A tryptophan at the end of a helix marks this binding site, with a short loop just beyond it and charged side chains on the helices nearby. The target is a RidA family protein from Pseudomonadota, and the binder is a 68-residue minibinder that meets it with two helices and their connecting loop.

Target sequence: MNNEEIVRSGTTARWSDTVAWNGLLFLCEVPEKLDADIAAQAREMLGMLAKRLADNDSSPERLLSVTIYLPQAQDLARFNEIWEAWLPASCAPVRACIHAALTNPLMRVEIQAMAARRHSAH

Starting binder sequence: VELSEEEKERILAELSAIQRILDRAMDILIEAAIKRGKGGLYRSPYYQAVFRLYFIAREVQRELREQR

Every structure and every effect on binding described here comes from computation, not measurement. Each mutant is built on the baseline, the best design so far, and compared with it. Residues belong to the binder unless marked as the target's.

## Mutant 1

What happens when D23R, G40L and F51H alter the first helix, loop and second helix together?

Predicted affinity decreases sharply, and no reliable binding pose emerges. In the baseline, D23 forms a salt bridge with target R43, G40 makes backbone hydrogen bonds with target A85 and L87, and F51 lies against target E44 and G47. An arginine facing an arginine could repel, and leucine could strain the loop, but neither explanation is tested alone.

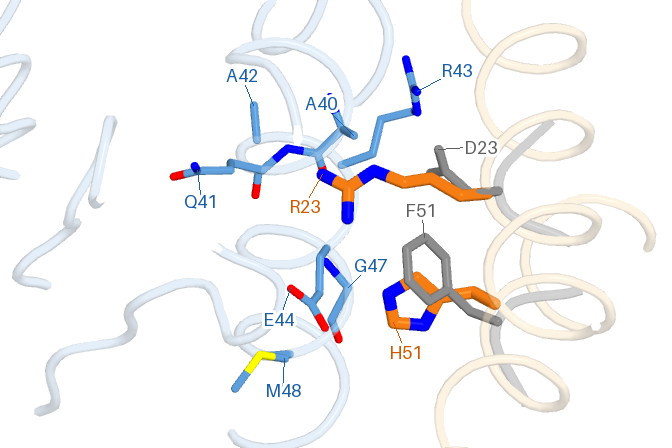
F51H and D23R overlaid on the baseline pose near target R43, E44 and G47, with old side chains gray, new ones orange and target residues blue. Only one of the repeated predictions is pictured each time, with dashes for its possible hydrogen bonds; some don't hold up in repeat predictions, and the text doesn't count them.

## Mutant 2

How do D23H, D27M and I34V in the first helix fare with F55W in the second?

They are predicted to be very damaging, leaving the binder's placement uncertain. The mutations remove acids that paired with target R43 and R78, shorten the side chain against target E81, and enlarge the ring against target G47, M48 and K51. Lost charge pairing and crowding are both plausible causes.

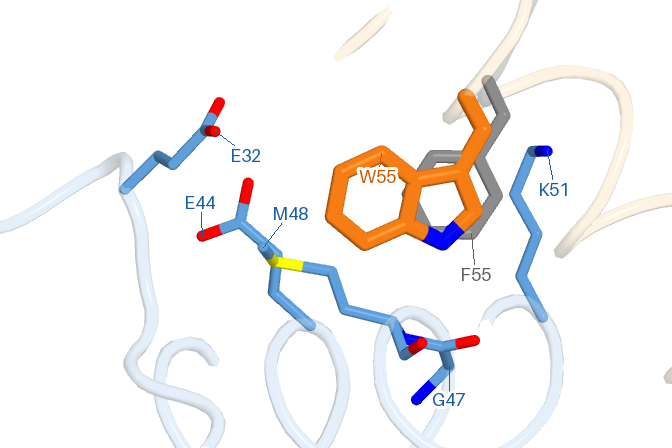
F55W overlaid on the baseline pose near target G47, M48 and K51.

## Mutant 3

What does D23E do on its own?

Predicted affinity decreases. The longer acid forms a salt bridge with target K33 in place of target R43, with which it now has a backbone hydrogen bond. Nearby, D27 loses its salt bridge to target R78. Aspartate's shorter reach appears to suit this cluster of charges better.

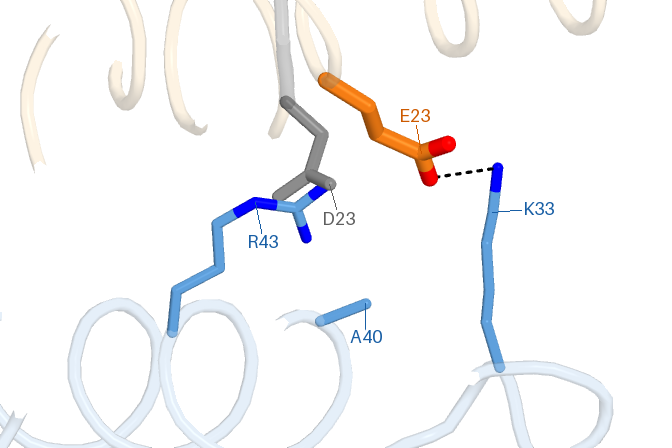
D23E with target K33, A40 and R43.

## Mutant 4

One helical turn along, what is the effect of D27N?

It is predicted to be harmless, though no improvement, so the baseline stays. Asparagine gives up the salt bridges with target R43 and R78 but still rests against target R43 and hydrogen-bonds to it. A negative charge seems dispensable here.

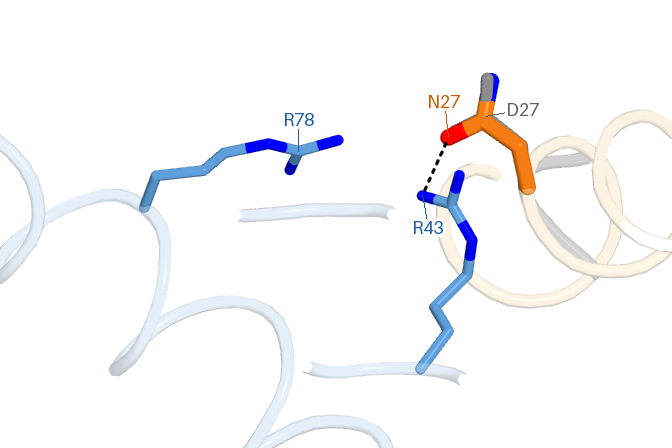
D27N with target R43 and R78.

## Mutant 5

How does the first helix respond to I30F?

Predicted affinity increases, and this mutant becomes the baseline. Isoleucine touched target R43, I82 and A85; phenylalanine keeps the first two and reaches the tryptophan, target W86, instead of the alanine. The larger ring probably fills this mostly hydrophobic patch more completely.

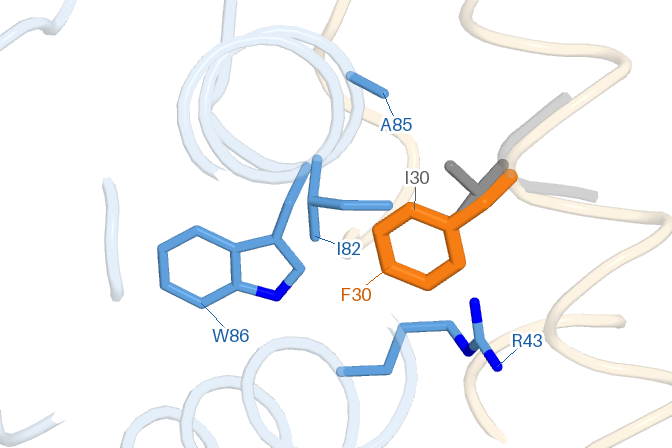
I30F with target R43, I82, A85 and W86.

## Mutant 6

What follows from combining D27E, L41I, F51N and F55H?

The set is predicted to be highly advantageous, and all four mutations carry forward. On the second helix, N51 and H55 both hydrogen-bond to the backbone of target G47, where the phenylalanines could only pack. Glycine leaves a helix's backbone accessible, which may favor polar partners.

In the loop, I41 keeps the backbone bond to target A85, loses the one to target W86, and packs against both. E27 still leans on target R43 but lacks the salt bridges D27 made. The gain cannot be assigned to any one mutation.

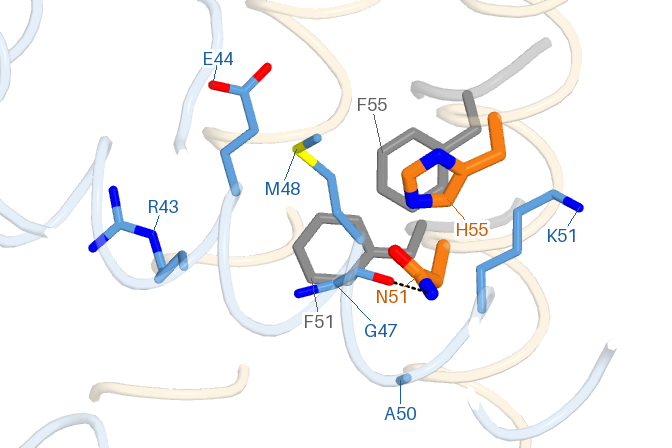
F55H and F51N near target G47, M48 and K51.

## Mutant 7

What comes of S16D in the first helix with Y54F and R58L in the second?

Predicted affinity holds about level, and the baseline is unchanged. D16 turns a hydrogen bond with target K33 into a salt bridge. F54 loses the hydrogen bond to target E44, while L58 stays against target M48 but cannot pair with target E32. New salt bridges elsewhere, from R20 to target D35 and R62 to target E32, may offset those losses.

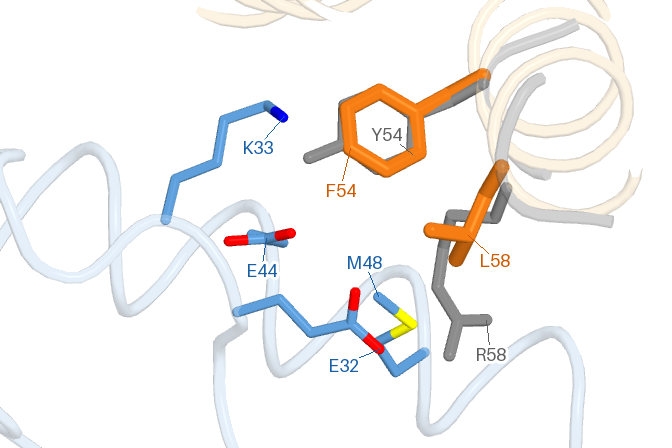
Y54F and R58L with target E32, K33, E44 and M48.

## Mutant 8

What about Y54F alone?

This mutation is predicted to be harmful. Tyrosine both packed against target E44 and hydrogen-bonded to it, whereas phenylalanine only grazes it. S16 also loses its bond to target K33. The hydroxyl probably helps hold the ring in place, and the accompanying mutations in mutant 7 apparently made up for its absence.

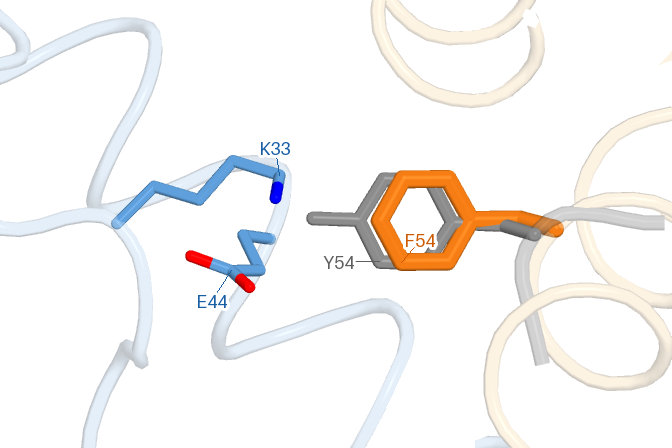
Y54F with target K33 and E44.

## Mutant 9

How does I41P in the loop fare with N51I and R58K?

Predicted affinity decreases steeply. Proline has no backbone NH to donate, and the bond from position 41 to target A85 disappears. I51 touches target G47 and K51 but cannot form asparagine's hydrogen bond. K58 preserves the salt bridge to target E32, so the other two mutations are likelier causes.

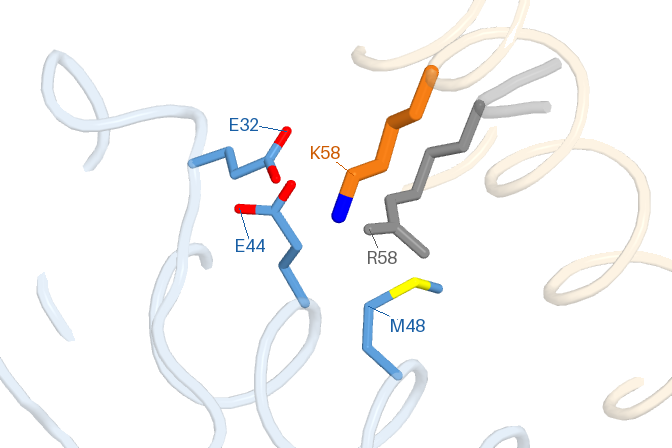
R58K with target E32, E44 and M48.

## Mutant 10

What is the result of I41V and R43S in the loop, together with H55G?

They are predicted to be helpful, and all three enter the baseline. V41 keeps its backbone bond and packing with target A85 but no longer touches target W86. S43 gives up a salt bridge with target E61, and G55 loses histidine's contacts with target G47, M48 and K51. These losses do not explain the gain, though they suggest that long side chains are unnecessary at 43 and 55.

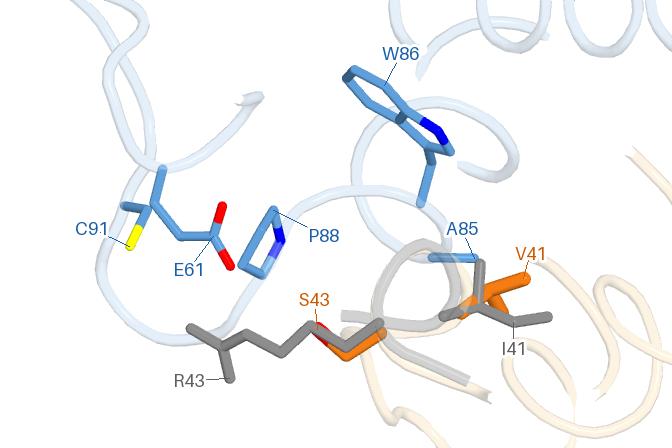
I41V and R43S with target E61, A85, W86 and P88.

## Mutant 11

What do S16Y, E27D and I34M do to the first helix's binding?

A large decrease in affinity is predicted. Y16 loses serine's hydrogen bond to target K33, and R20 also leaves that lysine. Yet D27 regains salt bridges with target R43 and R78, and M34 extends its packing from target E81 to I82 and A85. Added contacts evidently guarantee nothing, and the cause remains unclear.

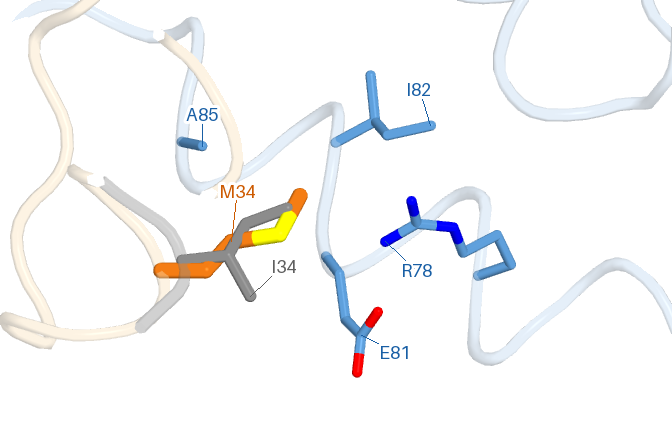
I34M with target R78, E81, I82 and A85.

## Mutant 12

How does the binder fare with Q19A, R20V, Y54L and R62E?

The combination is predicted to be damaging. None of the new side chains keeps a stable contact. Q19 had hydrogen-bonded to target K33, R20 had rested against it, Y54 had bonded to target E44, and R62 had paired with target E32. Removing the positive charge beside target K33 is apparently not enough to compensate.

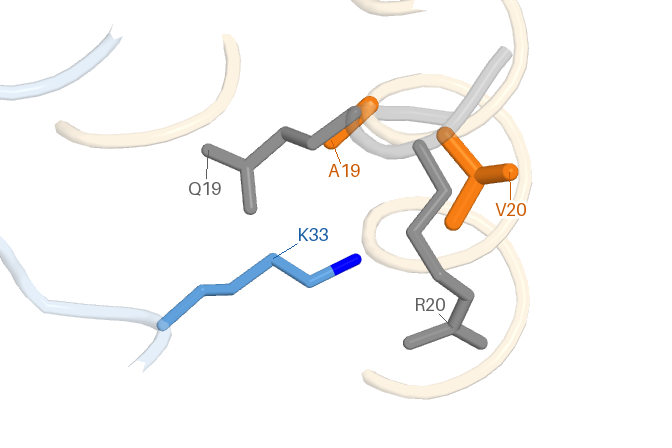
R20V and Q19A with target K33.

## Mutant 13

What happens with Q19Y, E27M and Y54R?

Predicted affinity decreases greatly. Y19 abandons target K33 and takes over the hydrogen bond to target E44, while R54 bonds to the backbone of target R43 instead. M27 packs on that arginine as glutamate did. S16 and R20 also lose target K33, so the rearranged polar network may be a poor substitute for the original.

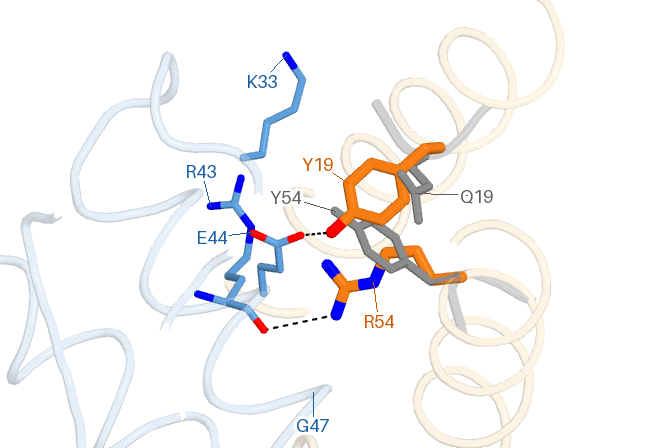
Y54R and Q19Y with target K33, R43, E44 and G47.

## Mutant 14

What is the joint effect of S16Q, V41M, Y47W and E59W?

They are predicted to be harmful. W47 spreads across target G47, A50 and W86 but loses tyrosine's hydrogen bond to that tryptophan. M41 keeps its backbone bond and shifts its packing from target A85 to W86. Q16 lets go of target K33, and W59 forfeits a salt bridge with target K51. The extra packing seems not to repay the lost polar contacts.

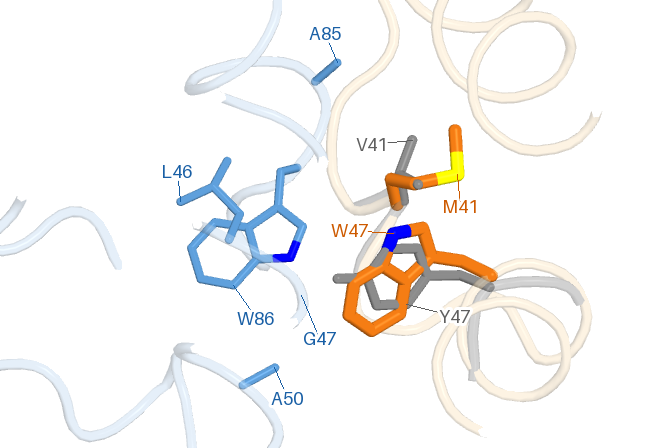
Y47W and V41M with target G47, A50, A85 and W86.

## Mutant 15

What does S16D do by itself?

It is predicted to be tolerated, with little change, and is not carried forward. As in mutant 7, a salt bridge replaces serine's hydrogen bond to target K33. Charge pairs near solvent often add little, because both partners must shed water to meet.

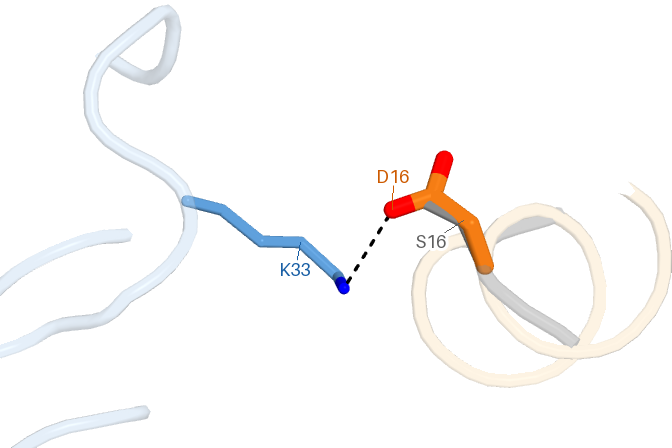
S16D with target K33.

## Mutant 16

How do R20L, F30T, G39V and Y47M work together?

The predicted result is a severe decrease in affinity. T30 touches only target I82, losing target R43 and W86, and M47 also drops away from that tryptophan. Y42 loses its backbone bond to it as well. L20 still lies against target K33, and V39 reaches target A89. Losing the grip on target W86 is a likely cause, though it is not isolated.

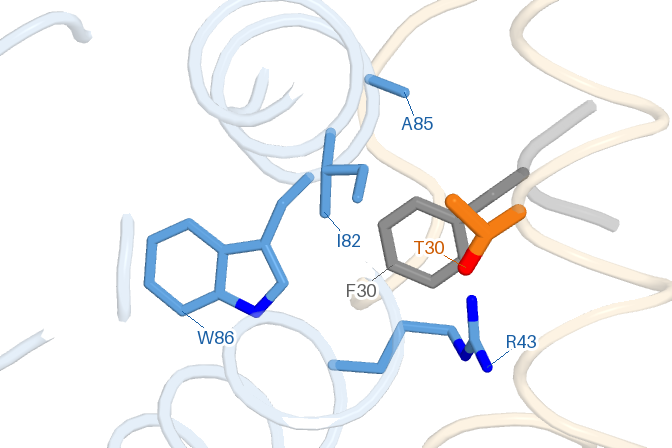
F30T with target R43, I82, A85 and W86.

## Mutant 17

What follows from Q19L, E31D and N51F?

Together they are predicted to be very harmful. L19 loses target K33, as do S16 and R20. F51 packs against target G47 and M48 without asparagine's backbone hydrogen bond. D31 retains the salt bridge to target R78, which points toward the two polar-to-hydrophobic mutations.

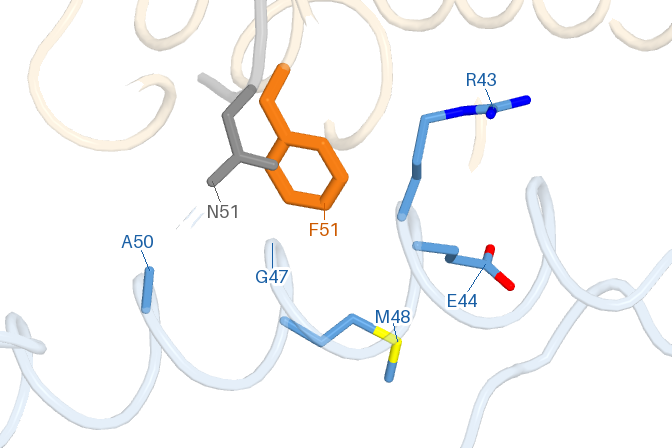
N51F near target E44, G47 and M48.

## Mutant 18

What is the outcome of S16Y, G40A and N51Y?

Affinity is predicted to decrease substantially. Y51 touches target G47 but no longer hydrogen-bonds to it. Y16 trades serine's bond to target K33 for packing there and a bond to target D35. A40 preserves the backbone bonds to target A85 and L87, so these contacts give no clear evidence that glycine is required.

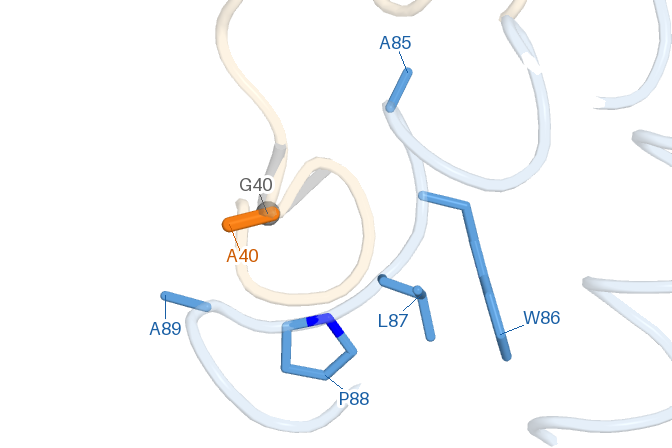
G40A with target A85, W86, L87 and P88.

## Mutant 19

How does the design respond to Q19E, R20E, F30W and G39I?

This set is predicted to be strongly damaging. Despite their negative charge, E19 only brushes target K33 and E20 has no stable partner. D23 switches its salt bridge from target R43 to K33, and E27 leaves that arginine too. W30 touches the same residues as phenylalanine, and I39, like glycine, has only marginal contact. The disturbed charge pairing is a possible cause, but the mutations' effects cannot be separated.

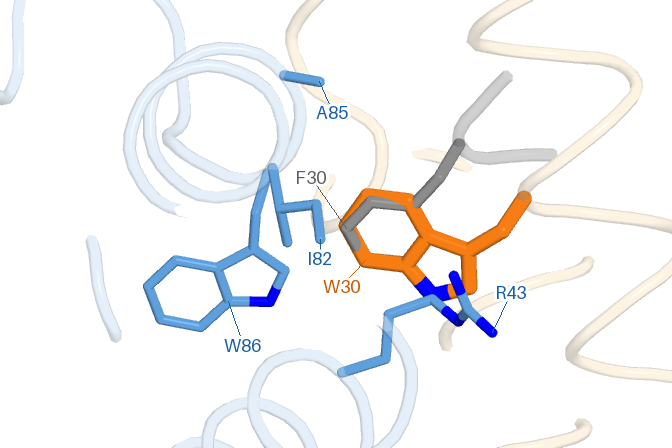
F30W with target R43, I82, A85 and W86.

## What the target wants

The best design is mutant 10, which differs from the start by D27E, I30F, L41V, R43S, F51N and F55G. Its predicted affinity is much higher, and its interface is modelled with confidence.

Final binder sequence: VELSEEEKERILAELSAIQRILDRAMEILFEAAIKRGKGGVYSSPYYQAVNRLYGIAREVQRELREQR

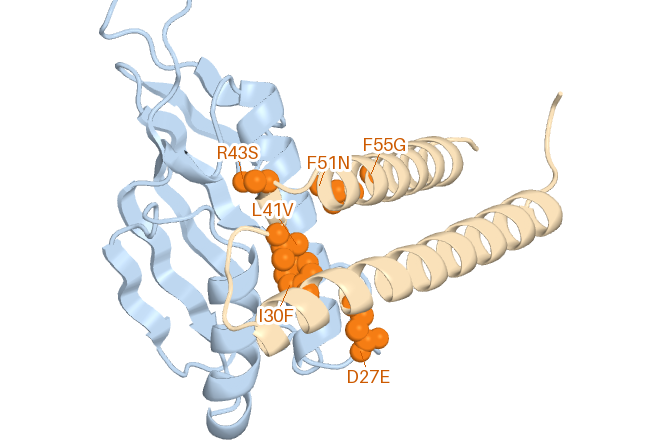
The final complex, with the target pale blue, the binder pale orange and side chains that differ from the start as orange spheres.

The predictions favor a binder that surrounds target W86. Phenylalanine at 30 packs against it, tyrosine at 47 packs and hydrogen-bonds, and the backbone of loop residues 40 to 42 bonds to target A85, W86 and L87. Valine or isoleucine suits position 41.

Around this core, they favor well-placed polar groups: aspartate at 23 for target R43, an acid at 31 for target R78, asparagine at 51 for the backbone of target G47, and tyrosine at 54 for target E44. Serine or aspartate at 16 and glutamine at 19 suit target K33, while E59 and R62 pair with target K51 and E32. Position 27 can do without a charge, and 43 and 55 can be small.

Single mutations argue against lengthening D23 or removing the hydroxyl of Y54. With less certainty, because they come from combined mutations, the predictions also disfavor proline at 41, threonine at 30, bulky residues at 16 or 51, and replacing Q19 or Y47.